A binder for this site on UPF0102 protein SAMN04488120_10392, from Gammaproteobacteria, faces two kinds of chemistry side by side: a strand and loop bearing positively charged arginines, and a helical stretch with nonpolar and aromatic side chains. The binder here is a nanobody, numbered sequentially along its chain. Every structure and every effect on binding below comes from computation, not experiment.

Target sequence: MIRGAQAEDAALALLQRRGLELVARNFRCRGGELDLVMLDDDVLVIVEVRARTHPGFAGAAESVDARKRARLVAATQMFLLAYPHHAQRAVRFDLVAYDGNRAEWIQAAFDG

Starting nanobody: EVQLVESGGGLVQAGGSLRLSCVASGITISGDPMAWYRQPPGNERDWVATIPDDSGDYADSVKGRFTVSRDNAKNTLYLQMNSLEPEDTATYYCWDVTNRIWGQGTLVTVSS

Structure prediction before any mutation:
């Protein structure tokens, strides 16, 4: 079973194989943390990585509640202040969910 | 009073080195992304480097020559500048991203 940091490593490898470029990982600020920050061409992609143990429950995209979304948006705003050369990029929020060892990559899992 | 105070600037010959310091008072910089900017004479303030935690990211023009670091116990941000070029002449500012506070600046002049 993949957990925490192992899930992040696996998600990074998956996304890199799909052609995304790593910008940052584990960016922390007051109010939030960004697991992976990637580039998909000119789009800055904020990737939340989740691990679950049971198939058949609600999908991982449905489990990113409003509070978590707000924290991700706030941390993204702080990231853009810290890295102004990314400030003009479109931003997309993706989810990589591990259900056991199976990965699901949900692009644009929510609007920011 | 909350302030960031830069020091270590001065006149240096091309090819030389300087180390800038930025001491924070009235706030703690631990946990804050921190950045260096520079303003060449008559020009806009340009991004130089960001250190979100303990690893730095750099503008292309300074990669391999400049190193940003921090000592959270001393509440201090550093910029080691090597292989200085006349184009590096500027007032250098530190920036606390979280609190949106600038230092007063320290002048670096690189003569040919």
């Amino acid at each position: 079973m993949i957990r925490g940091a192992q899930a992040e490593d696996a998600a990074l490898a998956l996304l890199q194989r799909r052609g995304l470029e790593l910008v940052a990982r584990n960016f922390r600020c007051r109010g939030g943390e960004l697991d992976l920050v990637m580039l998909d061409d000119d789009v800055l992609v904020i990737v939340e990585v989740r691990a679950r143990t049971h198939p058949g429950f609600a999908g991982a995209a449905e489990s990113v509640d409003a509070r978590k979304r707000a924290r991700l948006v706030a941390a993204t705003q702080m990231f853009l202040l810290a890295y102004p050369h990314h400030a003009q990029r479109a931003v997309r929020f993706d989810l990589v969910a591990y259900d056991g060892n199976r990965a699901e990559w949900i692009q644009a899992a929510f609007d920011g | 009073e909350v302030q960031l105070v830069e020091s270590g600037g001065g006149l240096v010959q091309a090819g030389g080195s300087l180390r800038l310091s930025c001491v924070a008072s009235g706030i703690t910089i631990s946990g804050d992304p921190m950045a260096w900017y520079r303003q060449p004479p008559g020009n806009e303030r340009d991004w130089v480097a960001t250190i979100p935690d303990d690893s730095g990211d750099y503008a292309d023009s300074v990669k391999g020559r400049f190193t940003v670091s921090r000592d959270n116990a001393k509440n201090t941000l550093y910029l080691q500048m090597n292989s200085l070029e006349p184009e590096d002449t500027a007032t250098y500012y530190c920036w606390d991203v979280t609190n949106r506070i600038w230092g007063q600046g320290t002048l670096v002049t690189v003569s040919s």

Each round edits the working design, the best so far.

Round 1: In CDR1, the binder's Asp32 forms a salt bridge with target Arg30. What does D32S do?

Result: It is predicted to be severely damaging, and the model cannot place the binder reliably. Serine is shorter and neutral, so the lost charge pair is a likely cause.

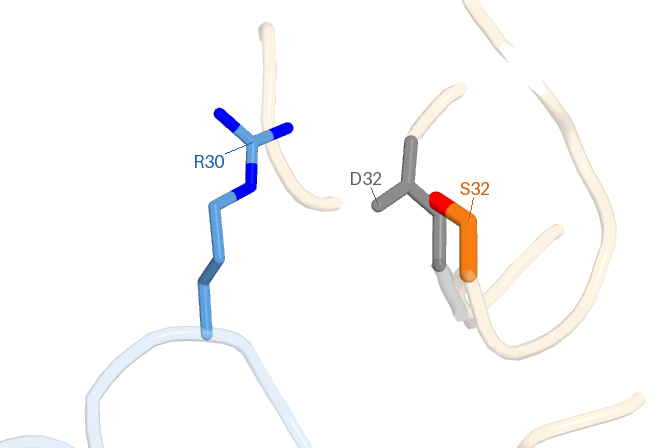
D32S laid onto the earlier pose near Arg30, with the old side chain gray, the new one orange and target residues blue. These views use one predicted model apiece and draw its polar contacts as dashes; the discussion ignores those that don't recur across predictions.

Round 2: Asn99, in CDR3, hydrogen-bonds to the same target arginine. How does N99E fare?

Result: The variant is more likely to bind, by the model, and becomes the working design. Glu99 forms a salt bridge with Arg30, probably helping by adding charge attraction to a polar contact.

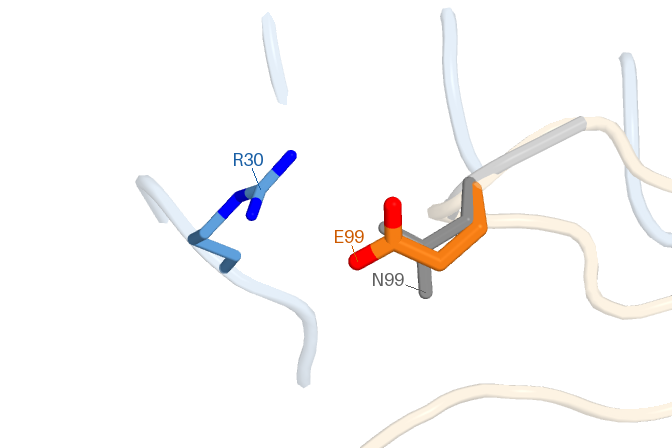
N99E beside target Arg30.

Round 3: Pro33 in CDR1 rests on target Phe27, while Thr50 in CDR2 touches target Ala82 and Tyr83 and hydrogen-bonds to the Ala82 backbone. What follows from P33Q+T50H?

Result: Binding is far less likely, by the model, with no dependable pose. Both replacements are larger and may crowd the interface, but their effects cannot be separated.

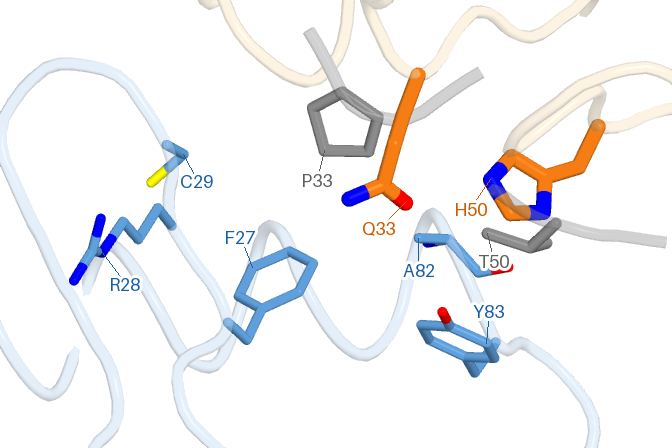
P33Q+T50H with target Phe27, Arg28, Cys29, Ala82 and Tyr83.

Round 4: Pro52, in CDR2, lies against the target rings of Phe27 and Tyr83. What about P52R?

Result: The edit is predicted to be very damaging, and the binder's placement becomes uncertain. A long, positive side chain may be hard to accommodate with this pose and these neighbours.

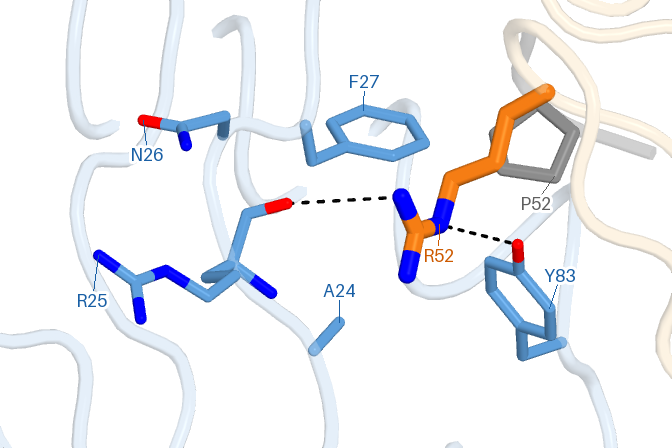
P52R with target Ala24, Arg25, Asn26, Phe27 and Tyr83.

Round 5: Val97, in CDR3, meets Met78, Leu81 and Ala82 of the target helix. How does V97I, one carbon larger, compare?

Result: It is much less likely to bind, by the model, and yields no trustworthy complex. Both residues are nonpolar, which suggests a problem of fit.

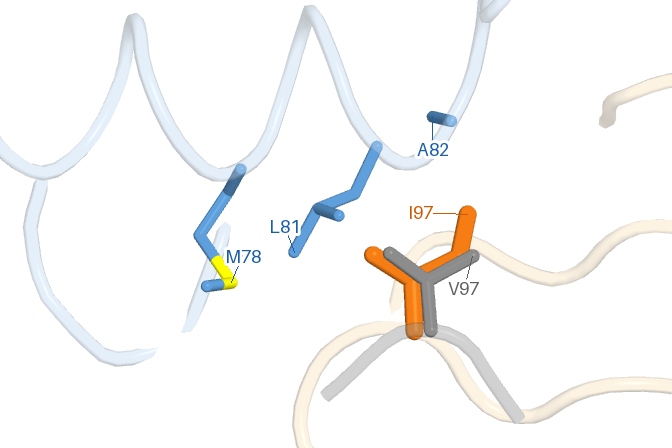
V97I against target Met78, Leu81 and Ala82.

Round 6: Thr50 bonds to the target's Ala82 backbone, and its CDR2 neighbour Asp57 touches and hydrogen-bonds to target Tyr83. What does T50L+D57S bring?

Result: The pair is predicted to be highly damaging, leaving the pose unresolved. Leucine lacks threonine's hydroxyl and serine has less reach than aspartate, so either bond could be lost.

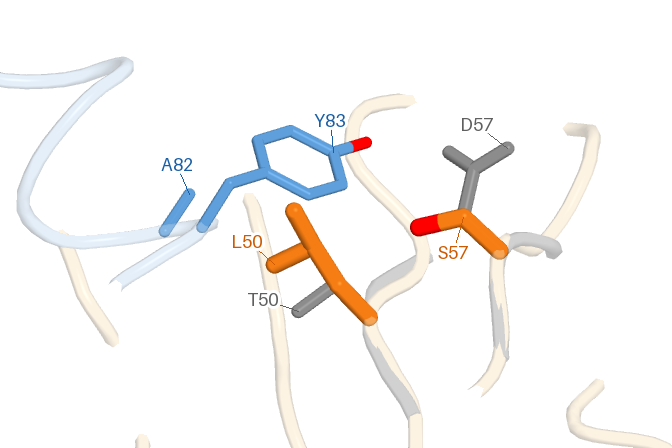
T50L+D57S laid onto the earlier pose, with target Ala82 and Tyr83.

Round 7: Val97 sits against the target helix, while Arg100, also in CDR3, only grazes target Leu81. What happens with V97A+R100T?

Result: The model makes binding far less likely and finds no reliable placement. Trimming valine may leave a gap, though neither edit is isolated.

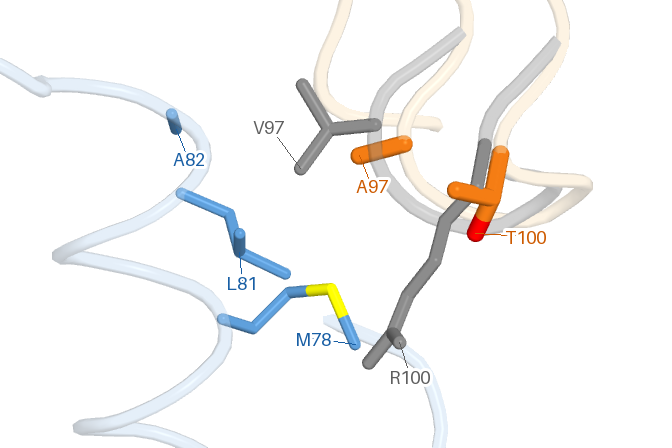
V97A+R100T laid onto the earlier pose, with target Met78, Leu81 and Ala82.

Round 8: Arg100 has only that faint contact with target Leu81. What if R100D reverses its charge?

Result: This is predicted to be strongly advantageous and is carried forward. The pose shifts, and Asp100 touches target Met78. The binder's framework Tyr37 gains a hydrogen bond to the Leu81 backbone, while its Asp57 and Tyr58 backbone bond to target His85. Pro52 leaves Phe27, and Asp57 loses its hold on Tyr83. Negative charge plausibly suits this arginine-rich site, but the benefit may be spread across the rearranged interface.

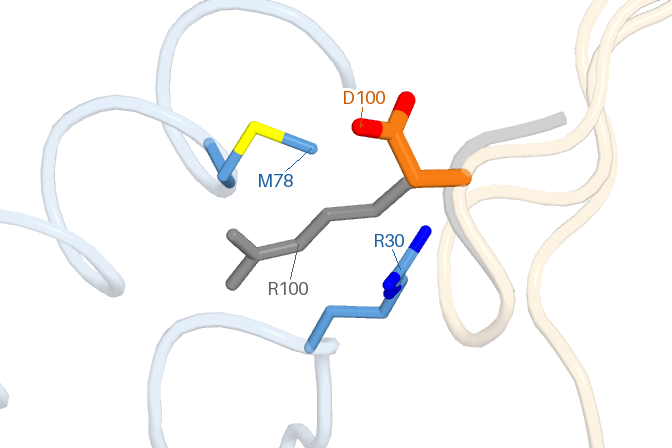
R100D with target Arg30 and Met78, the old binder laid onto the new pose.

Round 9: Pro33 still touches target Phe27, and Pro52 now touches just Tyr83. What comes of P33D+P52R?

Result: Binding is more likely, by the model, and both edits join the working design. Asp33 contacts both rings and hydrogen-bonds to Tyr83. Arg52 bonds to the target backbone at Arg25 and Asn26, and framework Trp47 gains a bond to the Ala82 backbone. The shifted pose or the accompanying aspartate may explain the contrast with round 4, but neither edit can claim the gain alone.

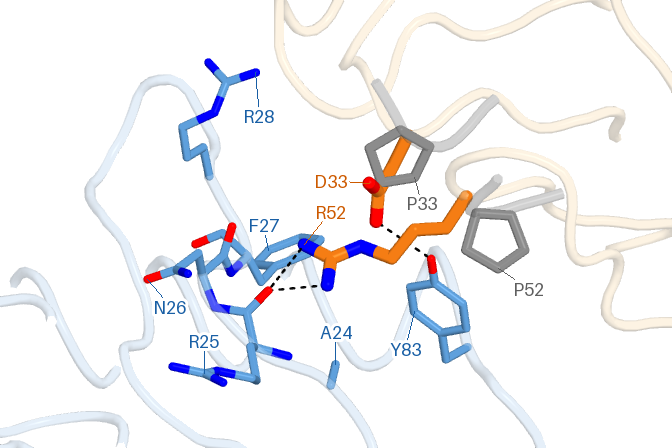
P33D+P52R with target Ala24, Arg25, Asn26, Phe27, Arg28 and Tyr83.

Round 10: Arg52 bonds to the target strand, and Asp57 now merely brushes target Tyr83 and His85. How does R52P+D57T do?

Result: It is predicted to be tolerated, with about no change, and is not kept. Pro52 makes faint contact with Tyr83, and Thr57 settles against that ring. Either the arginine's bonds add little or threonine's packing offsets their loss.

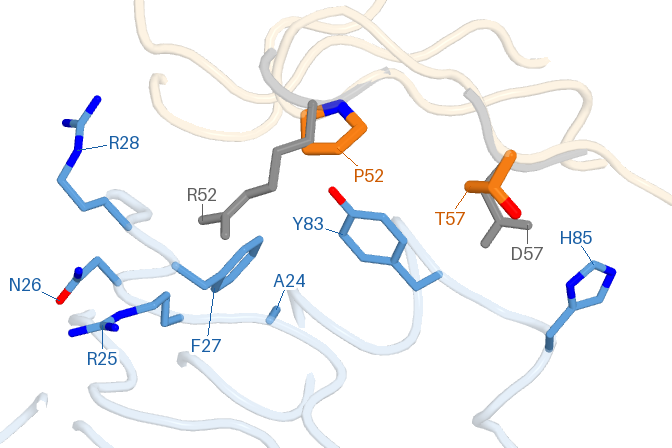
R52P+D57T with target Ala24 through Arg28, Tyr83 and His85.

Round 11: Asp32 now has target Arg28 as its salt-bridge partner. What is the effect of D32W?

Result: The variant is less likely to bind, by the model. Trp32 lies against Arg28, but that contact apparently cannot replace the charge pair.

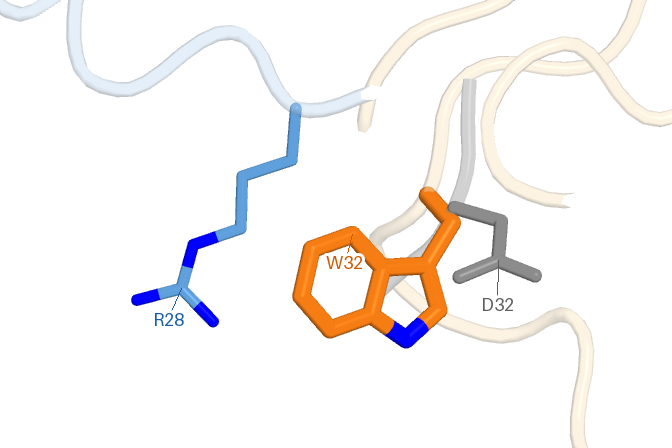
D32W beside target Arg28.

Round 12: Thr50 retains its hydrogen bond to target Ala82 and its contacts with Ala82 and Tyr83. What does T50L do alone?

Result: The prediction is that it is damaging. Leu50 touches both residues but loses the bond, suggesting that the hydroxyl matters.

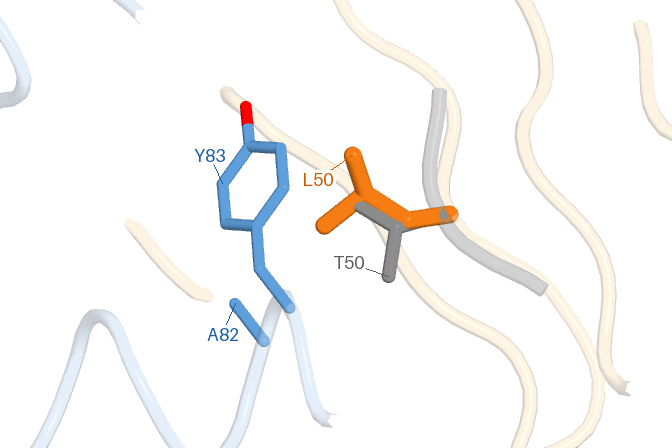
T50L against target Ala82 and Tyr83.

Round 13: Asp33 touches target Phe27 and Tyr83, hydrogen-bonding to the latter. How does D33K change matters?

Result: Binding becomes far less likely, by the model, and no pose is credible. Lysine cannot accept a hydrogen bond as aspartate does, and it adds length and positive charge near the target's arginines; any of these could hurt.

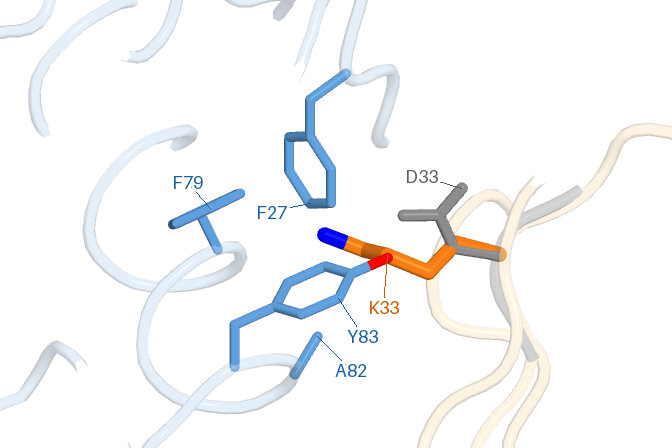
D33K laid onto the earlier pose, with target Phe27, Phe79, Ala82 and Tyr83.

Round 14: Glu99 now only skims target Arg30. What does the reversal E99N do?

Result: It is predicted to be tolerated, making little difference, so Glu99 stays. Asn99 is just as peripheral. The glutamate's earlier advantage seems to have depended on a salt bridge that is now absent.

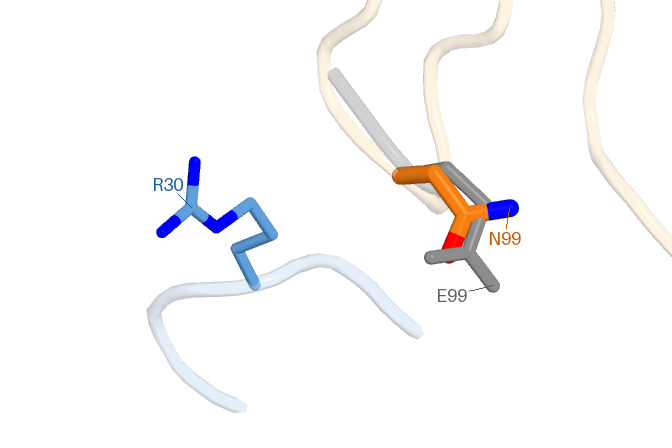
E99N near target Arg30.

Round 15: Arg52 hydrogen-bonds to the backbone of target Arg25 and Asn26. How does R52W compare?

Result: By the model, it is less likely to bind. Trp52 gives up those bonds and leans on Tyr83. Since proline also lacked them in round 10, tryptophan's bulk may share the blame.

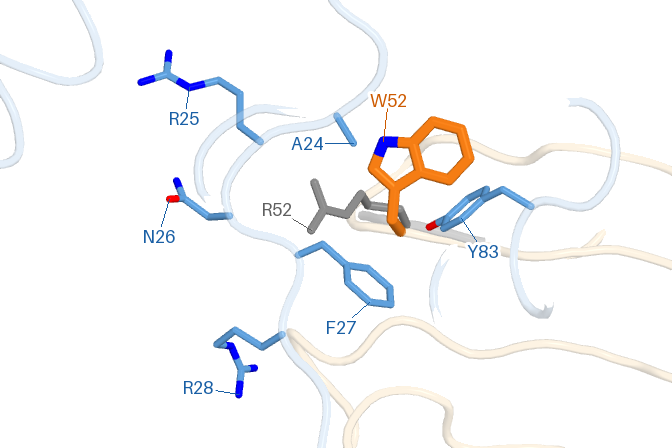
R52W with target Ala24 through Arg28 and Tyr83.

Round 16: Ala59, in CDR2, has no consistent target contact, and Val97 now touches target Phe27 and Ala82. What about A59Y+V97I?

Result: Together they are predicted to be damaging. Tyr59 finds no steady partner and Ile97 keeps valine's contacts, but the binder's Trp47 loses its bond to Ala82 and its Trp95 loses contact with that residue. Isoleucine may push the helix away, though a contribution from Tyr59 cannot be excluded.

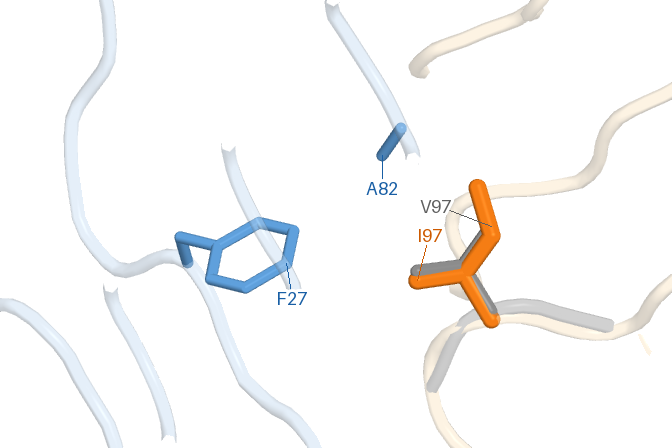
V97I against target Phe27 and Ala82.

Round 17: With Val97 seated against target Phe27 and Ala82, what does V97F do?

Result: It is predicted to be severely damaging. Phe97 touches Leu81 and Ala82, leaving Phe27, and the same two tryptophan contacts disappear. Extra bulk here probably prevents neighbouring residues from seating.

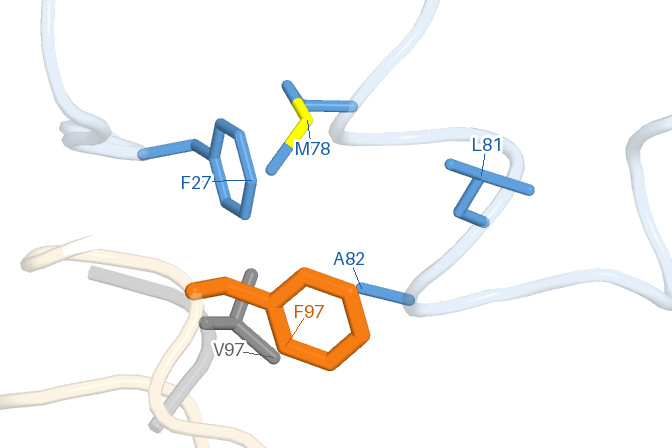
V97F with target Phe27, Met78, Leu81 and Ala82.

Round 18: Thr50 touches target Ala82 and Tyr83, bonding to the former; Thr98, in CDR3, touches target Arg28 and shares a backbone-to-backbone hydrogen bond with Arg30. What follows from T50S+T98I?

Result: The pair makes binding less likely, by the model. Ile98 preserves its contacts, while Ser50 keeps the bond but no longer packs against Ala82. The binder's Val97 trades Ala82 for Cys29, and both the Asp32 salt bridge and the Trp47 bond vanish. Either edit could be unsettling these neighbours.

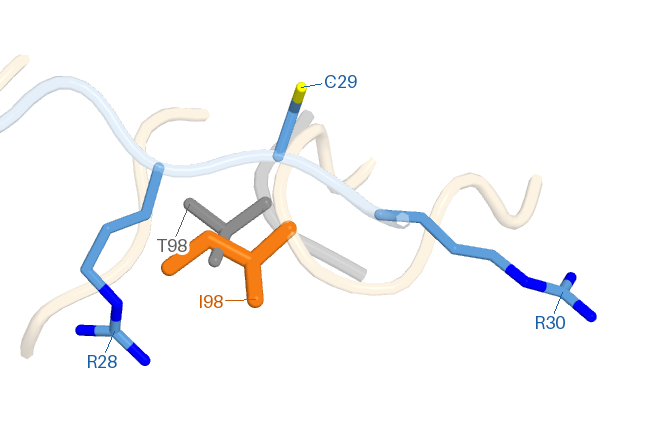
T98I with target Arg28, Cys29 and Arg30.

Round 19: Arg52 bonds to the target strand, and Thr98 contacts target Arg28 and Arg30. How does R52I+T98D fare?

Result: It is predicted to be very damaging, with no dependable placement. Isoleucine cannot make arginine's side-chain bonds, and aspartate may fit poorly despite the nearby positive charges, but the cause is unresolved.

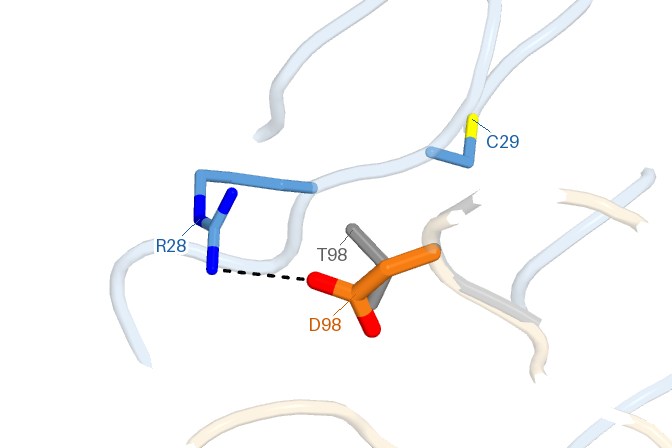
T98D with target Arg28 and Cys29.

The best design overall comes from round 9 and carries P33D+P52R+N99E+R100D. By the model, it is far more likely to bind than the start, and its interface is confidently predicted.

Final nanobody: EVQLVESGGGLVQAGGSLRLSCVASGITISGDDMAWYRQPPGNERDWVATIRDDSGDYADSVKGRFTVSRDNAKNTLYLQMNSLEPEDTATYYCWDVTEDIWGQGTLVTVSS

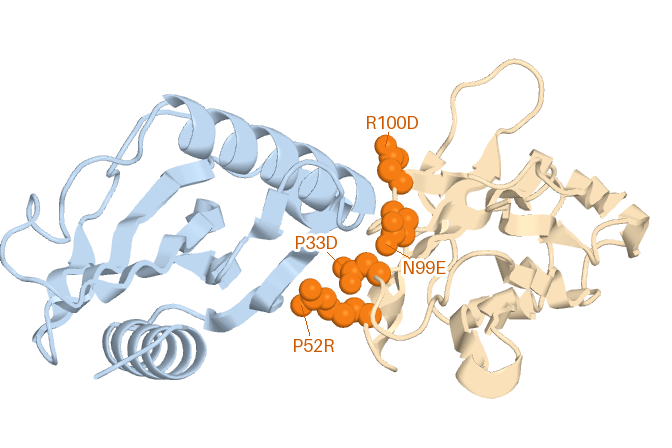
The final complex, with the target pale blue, the binder pale orange and side chains that differ from the start as orange spheres.

The predictions favor a binder that meets the target's arginines with well-placed acids: Asp32 paired with Arg28, and Asp100 beside Arg30 and Met78. They also favor Asp33 bonding to target Tyr83, while charge at binder position 99 matters little in the final pose. Arg52 reaches the target strand's backbone, though it appears replaceable when position 57 also changes.

Along the target helix, the predictions favor compact side chains: Val97 against Phe27 and Ala82, and Thr50 with its hydroxyl bonded to the Ala82 backbone. The binder's Tyr37, Trp47, Tyr58 and Trp95 complete this surface, and the Gly31 and Thr98 backbones bond to target Arg28 and Arg30, respectively. The changes to avoid, by the model, are removing the acid at 32, placing positive charge at 33 or 100, losing the hydroxyl at 50, putting tryptophan at 52 and enlarging 97.